Substitutions in a nanobody against a DUF6303 family protein

The target is a DUF6303 family protein: MTTYRVVLAQGPRGNWRLFVALPGRVADWPTEEFAGTAIPSVSARAAALGRLGYRLAAGAFWGWDEDSDTAGGVILLAGAEVQPA

The starting nanobody, numbered sequentially along its chain: QVQLQESGGGLVQAGGSLRLSCAASGGISSNYVMAWFRQAPGKAREFAAGIFWLAGVTDYEDSVKGRFTISRDNAKNTMYLQMNSLKPEDTAVYYCAAGHAYRLRDWGNPDYWDYWGKGTQVTVSS

The predicted pose of the binder on its target:
């Protein structure tokens, strides 16, 4: 079984980055940056995954979590299971 | 305020084992990327092991691979480094570090890491 984790992470300026965590060097992880500060829609995430060569695993769903920044604001992230497309 | 506190350092003979702990408090969640760095006398601080629990990945510097094991207990908000088969060259101050997932690009870049502990000394005698 070959599933991996995708992470959608909010940056400090409210921008968003999507990356697929793989064995090996972090520098080699497939990644995309999104324009703007809106939460990327489910379809936008799927399109980015497709450009990276991945798709959500069967039955997978996005799970959301939050962190605090040093200013007391909220920084969001989400994860899901993916597989090579 | 986010704080990291290392413990478990000490003096051990070559071939021995130690387990380091890094307790996180003040707003660090289980979703942070965390790492152990070490700094030997007269040398630069270098990456030893990293864990990104949300993504299910760990990584190790080559000289410790197979001997060190990083893990995390999310219920206690604590990261561990199990160090086996210790060698004199493992002598260093060991630092806990944490950073937001968005910024992760390279385990070894010290500019990635937002929070640092004060360090714990590990001394391995021959």
């Amino acid at each position: 079984m070959t599933t991996y984790r995708v992470v959608l992470a909010q940056g400090p300026r409210g921008n968003w980055r999507l990356f697929v965590a793989l064995p090996g060097r972090v520098a080699d992880w497939p990644t995309e940056e999104f324009a703007g500060t809106a939460i990327p829609s489910v379809s936008a995430r799927a399109a980015a995954l497709g450009r990276l060569g991945y798709r959500l695993a069967a039955g997978a769903f996005w799970g959301w979590d939050e962190d605090s920044d040093t200013a007391g604001g909220v920084i969001l992230l989400a994860g899901a299971e993916v597989q090579p497309a | 305020q986010v704080q990291l506190q290392e413990s478990g350092g000490g003096l051990v003979q070559a071939g021995g084992s130690l387990r380091l702990s890094c307790a996180a408090s003040g707003g660090i969640s289980s979703n942070y990327v965390m790492a152990w760095f070490r700094q030997a006398p007269g040398k630069a601080r270098e990456f030893a092991a990293g864990i990104f629990w949300l993504a299910g990945v760990t990584d190790y510097e080559d000289s410790v691979k197979g001997r060190f094991t990083i893990s995390r207990d999310n219920a206690k908000n604590t990261m561990y480094l199990q160090m086996n088969s210790l060698k004199p060259e493992d002598t260093a101050v060991y630092y806990c570090a944490a950073g937001h997932a968005y910024r992760l690009r390279d385990w070894g870049n010290p500019d990635y890491w937002d929070y640092w502990g004060k360090g714990t000394q590990v001394t391995v005698s021959s």

Nothing here is measured; every structure and every effect on binding is a model's prediction.

Problem: In what direction, if any, is glycine 27 to aspartate in CDR1 predicted to move binding?

Solution: Downward. Gly27 only grazes the target's Ser68, and aspartate grazes its Asp67 instead. Two neighbouring negative charges may repel. The starting design remains the template, the best design so far.

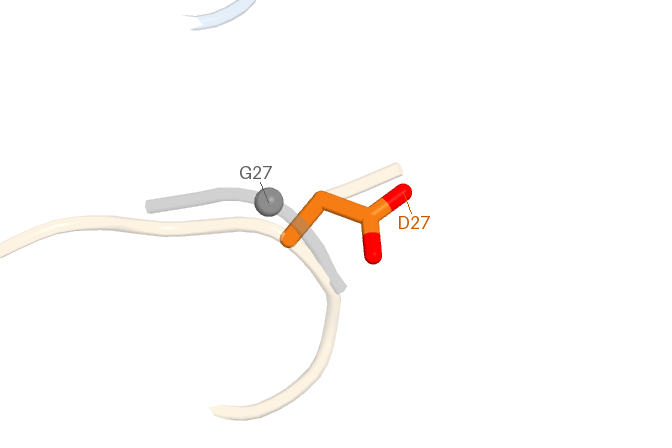
Glycine 27 to aspartate, with no target residue near enough to draw; close-ups show old side chains in gray, new ones in orange and target residues in blue. These views use one predicted model apiece and draw its polar contacts as dashes; a bond that most other predictions lack is treated as absent in the text.

Problem: Does aspartate 106 to glycine in CDR3 reduce predicted affinity?

Solution: Yes, sharply. The mutant cannot be placed reliably on the target. Asp106 merely brushes the target's Val26, so contacts do not explain this; glycine may make the loop too flexible.

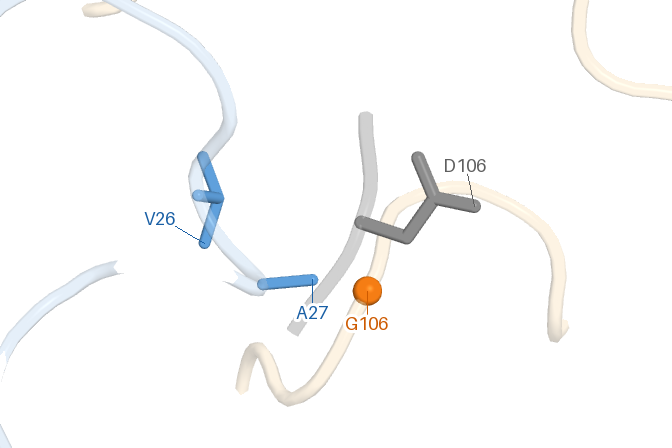
Aspartate 106 to glycine, with the target's Val26 and Ala27.

Problem: Is the CDR2 mutant leucine 54 to aspartate worth synthesizing for tighter binding?

Solution: No, it is predicted to bind worse. Leu54 rests against the target's Val7 and Leu77, and its backbone hydrogen-bonds to the target's Arg5. Aspartate trades these for a salt bridge to Arg5, which apparently cannot replace the hydrophobic contact.

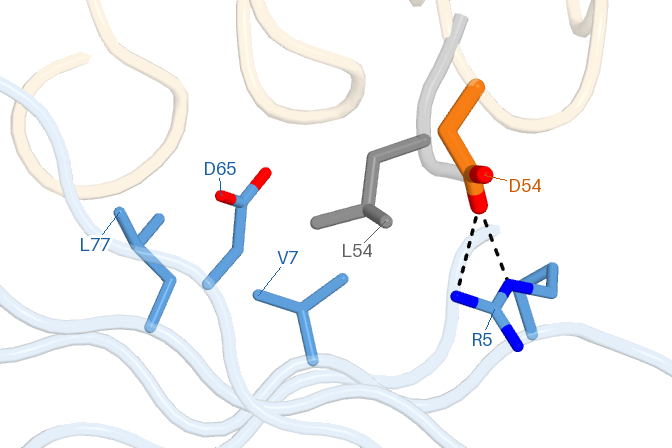
Leucine 54 to aspartate, with the target's Arg5, Val7, Asp65 and Leu77.

Problem: Is leucine 54 to glycine predicted to be favourable or unfavourable?

Solution: Unfavourable. Without a side chain, the position keeps no lasting contact, and the binder's Tyr32 also lets go of the target's Asp67 and Ser68. Leucine's nonpolar bulk seems to help seat the binder.

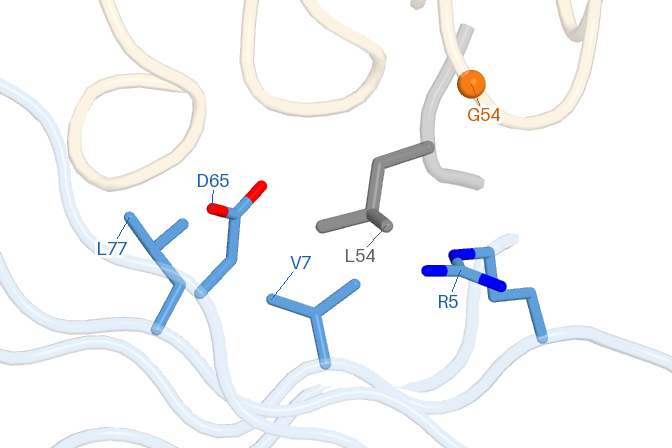
Leucine 54 to glycine, with the target's Arg5, Val7, Asp65 and Leu77.

Problem: What is the verdict on phenylalanine 52 to proline in CDR2?

Solution: Strongly detrimental, the model predicts. Phe52 lies against a hydrophobic patch formed by the target's Val7, Phe19 and Trp29, whereas the mutant finds no dependable binding position. Proline removes the aromatic ring and may also distort the backbone.

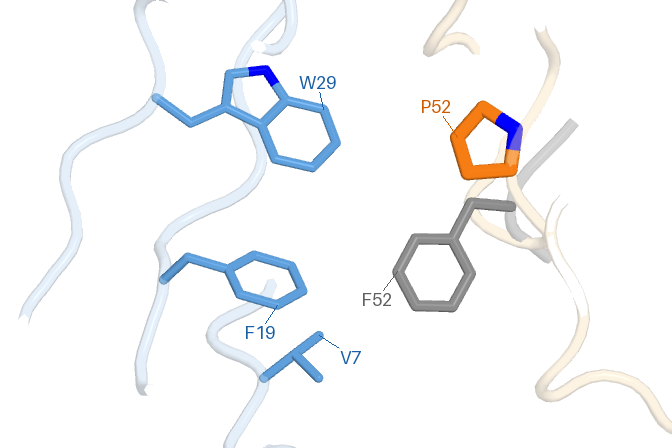
Phenylalanine 52 to proline, with the target's Val7, Phe19 and Trp29.

Problem: Which way, if any, does arginine 105 to methionine in CDR3 move predicted binding?

Solution: Steeply downward. Arg105 lies along the target's Arg17 despite their like charges, forms a salt bridge with its Glu33 and makes a backbone hydrogen bond with its Ala27. Methionine keeps only the Arg17 contact, and the binder shifts. The polar links seem to outweigh any repulsion.

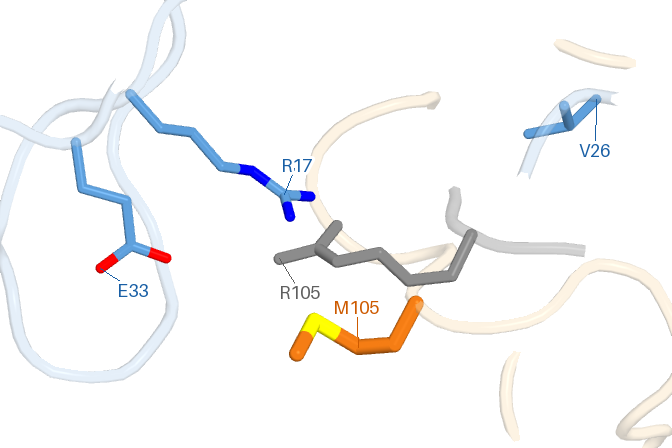
Arginine 105 to methionine, with the target's Arg17, Val26 and Glu33.

Problem: Does serine 29 to arginine in CDR1 lower the expected affinity?

Solution: No, it seems steady. Ser29 hydrogen-bonds to the target's Asp67, while arginine makes no persistent contact despite its complementary charge. That hydrogen bond looks dispensable. The template stays as it is.

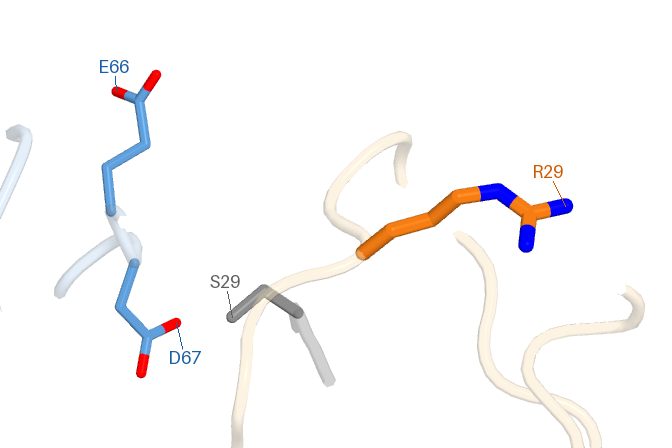
Serine 29 to arginine, with the target's Glu66 and Asp67.

Problem: Would phenylalanine 52 to methionine be worth making for a tighter grip?

Solution: No, modelled binding is weaker. Methionine reaches the same target residues, Val7, Phe19 and Trp29, but the binder's Tyr32 and Tyr102 each lose a hydrogen bond. A flat, rigid ring probably fits this aromatic patch better than a flexible chain does.

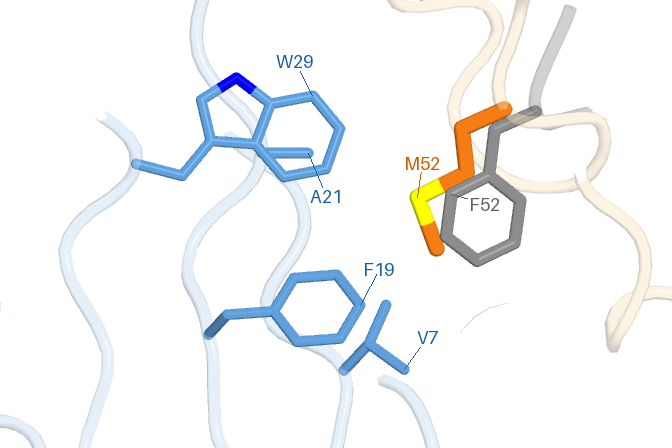
Phenylalanine 52 to methionine, with the target's Val7, Phe19, Ala21 and Trp29.

Problem: Does the model find serine 29 to alanine favourable or unfavourable?

Solution: Favourable. Like arginine, alanine gives up the hydrogen bond to the target's Asp67 and gains no steady contact, so the contacts leave the improvement unexplained. This mutant becomes the template.

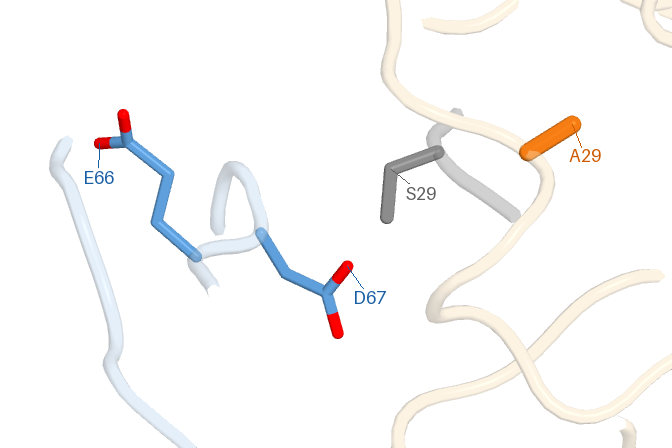
Serine 29 to alanine, with the target's Glu66 and Asp67.

Problem: What is the predicted verdict on alanine 101 to proline in CDR3?

Solution: Detrimental. Ala101 lightly touches the target's Ala9, Arg17, Phe19 and Leu77. Proline sits more firmly against Leu77 and gains a backbone hydrogen bond to Arg17, but the binder's Asn31 loses its hydrogen bond to the target's Asp65. The rigid ring may cost more than its contacts return.

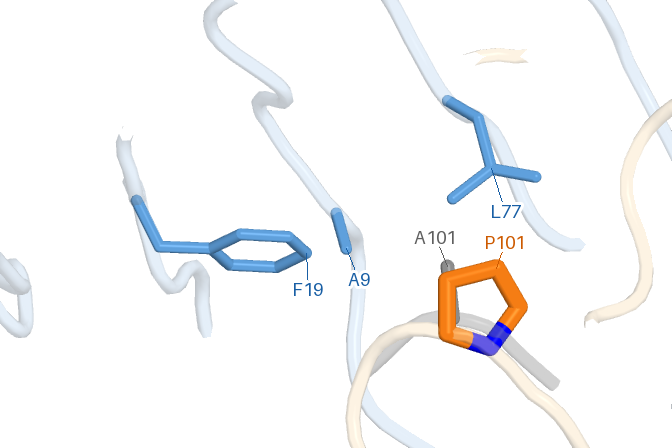
Alanine 101 to proline, with the target's Ala9, Phe19 and Leu77.

Problem: In what direction, if any, would leucine 104 to tryptophan in CDR3 move binding?

Solution: Far downward, by prediction. Leu104 nestles against the target's Val26 and Trp29, with a backbone hydrogen bond to its Arg17. Tryptophan loses all three and meets the target's Pro12 as the binder shifts. It is probably too bulky for leucine's place.

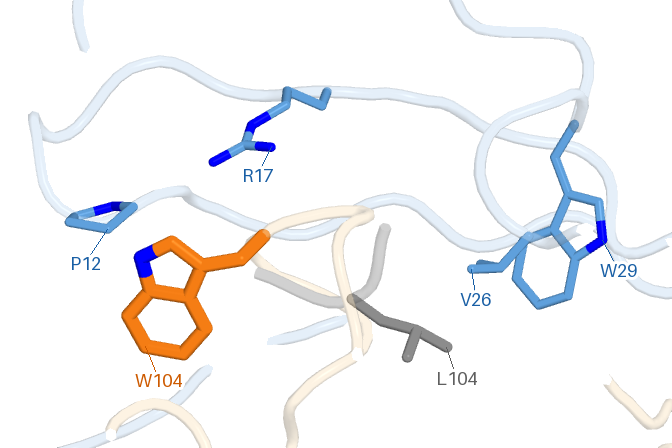
Leucine 104 to tryptophan, with the target's Pro12, Arg17, Val26 and Trp29.

Problem: With Ala29 in the template, does leucine 54 to glycine reduce predicted affinity?

Solution: Yes, and this time greatly. The position loses the target's Leu77 and the backbone hydrogen bond to its Arg5, and the binder's Phe52 parts from the target's Phe19. A new salt bridge from the binder's Asp62 to the target's Arg25 does not make up the loss.

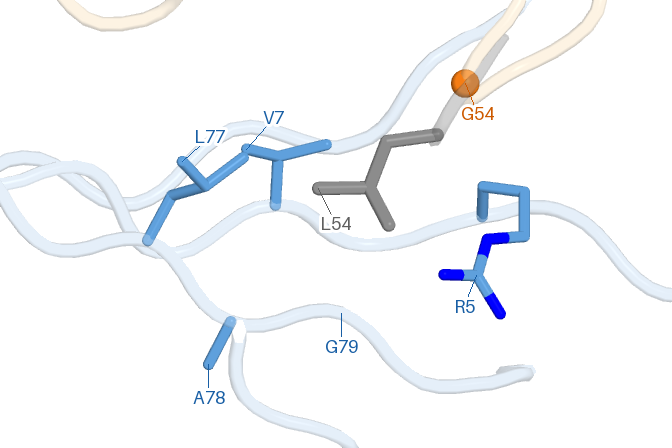
Leucine 54 to glycine, with the target's Arg5, Val7, Leu77, Ala78 and Gly79.

Problem: Is the CDR2 mutant alanine 55 to valine worth synthesizing?

Solution: No, it is expected to bind less tightly. Ala55 skims the target's Arg5, Val7 and Ala21. Valine presses on Arg5 and Ala21, but the binder's Leu54 loses its backbone hydrogen bond to Arg5, suggesting that the branched side chain crowds its neighbour.

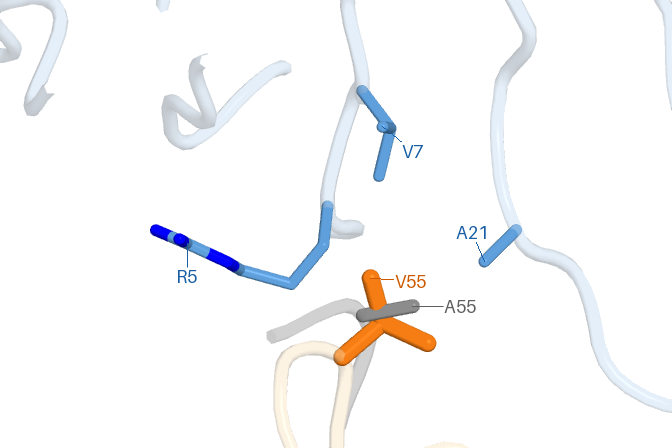
Alanine 55 to valine, with the target's Arg5, Val7 and Ala21.

Problem: Is leucine 104 to alanine favourable or unfavourable for modelled binding?

Solution: Very unfavourable. Alanine gives up the target's Val26 and Trp29 and only brushes its Pro12 and Arg17, and the binder shifts again. With larger and smaller side chains both faring badly, this site appears to select for leucine's size and shape.

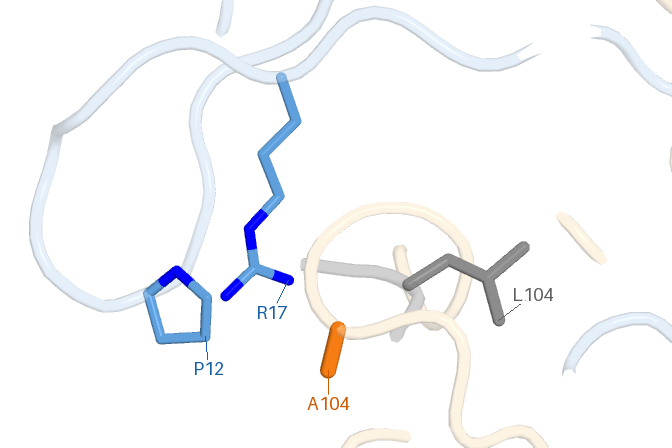
Leucine 104 to alanine, with the target's Pro12 and Arg17 and the old binder laid onto the new pose.

Problem: What is the verdict on tyrosine 32 to asparagine in CDR1?

Solution: Beneficial, as predicted. Tyr32 leans on the target's Asp67 and hydrogen-bonds to the backbone of its Ser68. Asparagine hydrogen-bonds to the target's Asp65 and Asp67, adds a backbone bond to Asp67 and touches its Leu77, taking over Asp65 and Leu77 from the binder's Asn31. A compact amide seems well suited to this acidic stretch. The mutant, which retains Ala29, becomes the template.

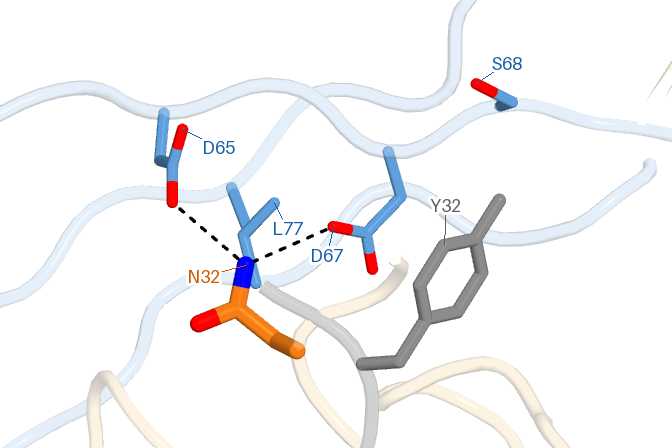
Tyrosine 32 to asparagine, with the target's Asp65, Asp67, Ser68 and Leu77.

Problem: Which way, if any, is tryptophan 107 to glutamine in CDR3 expected to move binding?

Solution: Sharply downward. Trp107 covers the target's Val26, and with glutamine the model cannot settle on a bound arrangement. So large a loss suggests that the ring may also brace the binder's own loop.

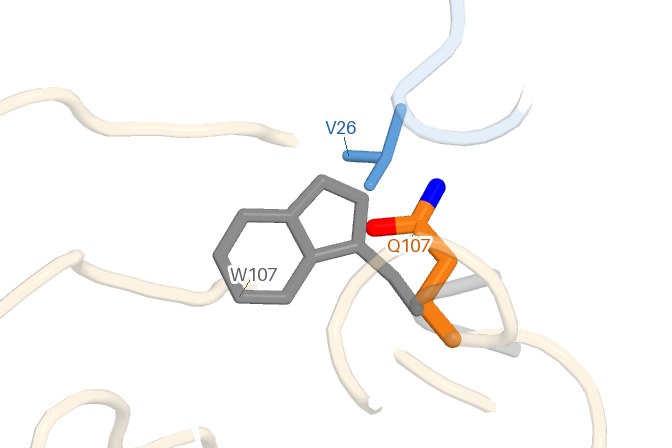
Tryptophan 107 to glutamine, with the target's Val26 and the mutant laid onto the template's pose.

Problem: Does serine 30 to glutamine in CDR1 reduce predicted affinity?

Solution: No, it looks unchanged. Ser30 grazes the target's Asp67, and the longer glutamine makes only glancing contact with its Glu66, Asp67 and Ser68. The substitution is not kept.

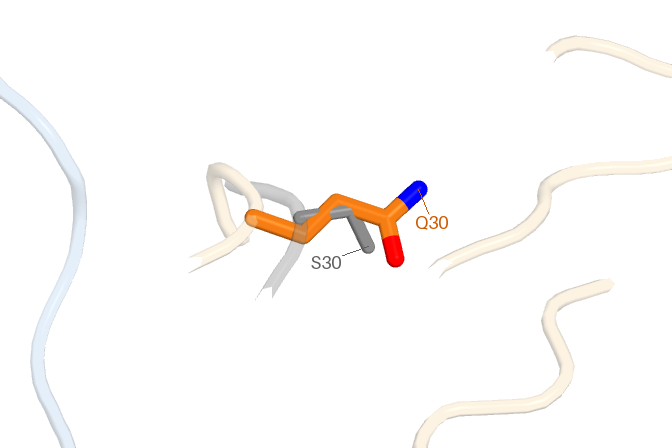
Serine 30 to glutamine, with no target residue near enough to draw.

The best design carries serine 29 to alanine and tyrosine 32 to asparagine. It is predicted to bind far better than the start, with a confidently modelled interface.

Its sequence is: QVQLQESGGGLVQAGGSLRLSCAASGGIASNNVMAWFRQAPGKAREFAAGIFWLAGVTDYEDSVKGRFTISRDNAKNTMYLQMNSLKPEDTAVYYCAAGHAYRLRDWGNPDYWDYWGKGTQVTVSS

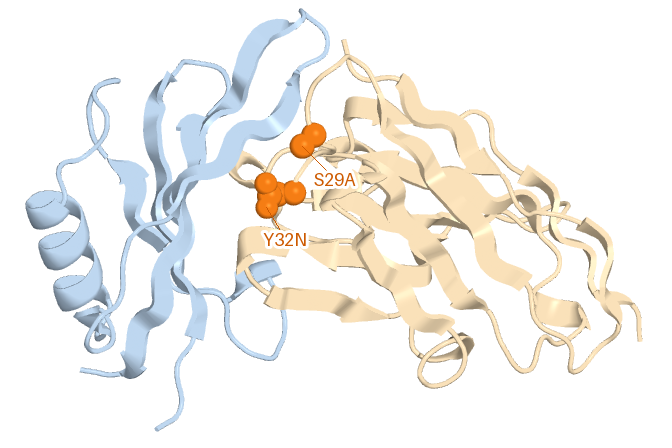
The final complex, with the target in pale blue, the binder in pale orange and the substituted side chains as orange spheres.

For this target, the predictions favor small residues at two CDR1 positions: asparagine at 32, hydrogen-bonding to the target's Asp65 and Asp67, and alanine at 29, for reasons the contacts do not reveal. In CDR2 they favor an aromatic ring at 52 against the target's Val7, Phe19 and Trp29, leucine at 54 against its Leu77, and little bulk at 55.

In CDR3 they favor leucine at 104 and tryptophan at 107 around the target's Val26, along with Asp106 and Arg105, although the latter's salt bridge is absent from the final model. The binder's Tyr102 is never substituted, but it makes the broadest contact, spanning the target's Ala9 to Pro12 and Asn15 to Arg17 and hydrogen-bonding to its Glu33.

The predictions argue against an acid at binder positions 27 or 54, glycine at 54 or 106, proline at 52 or 101, and resizing Leu104. They also caution against judging a substitution by its new contacts alone, since several mutants gain one while losing others nearby.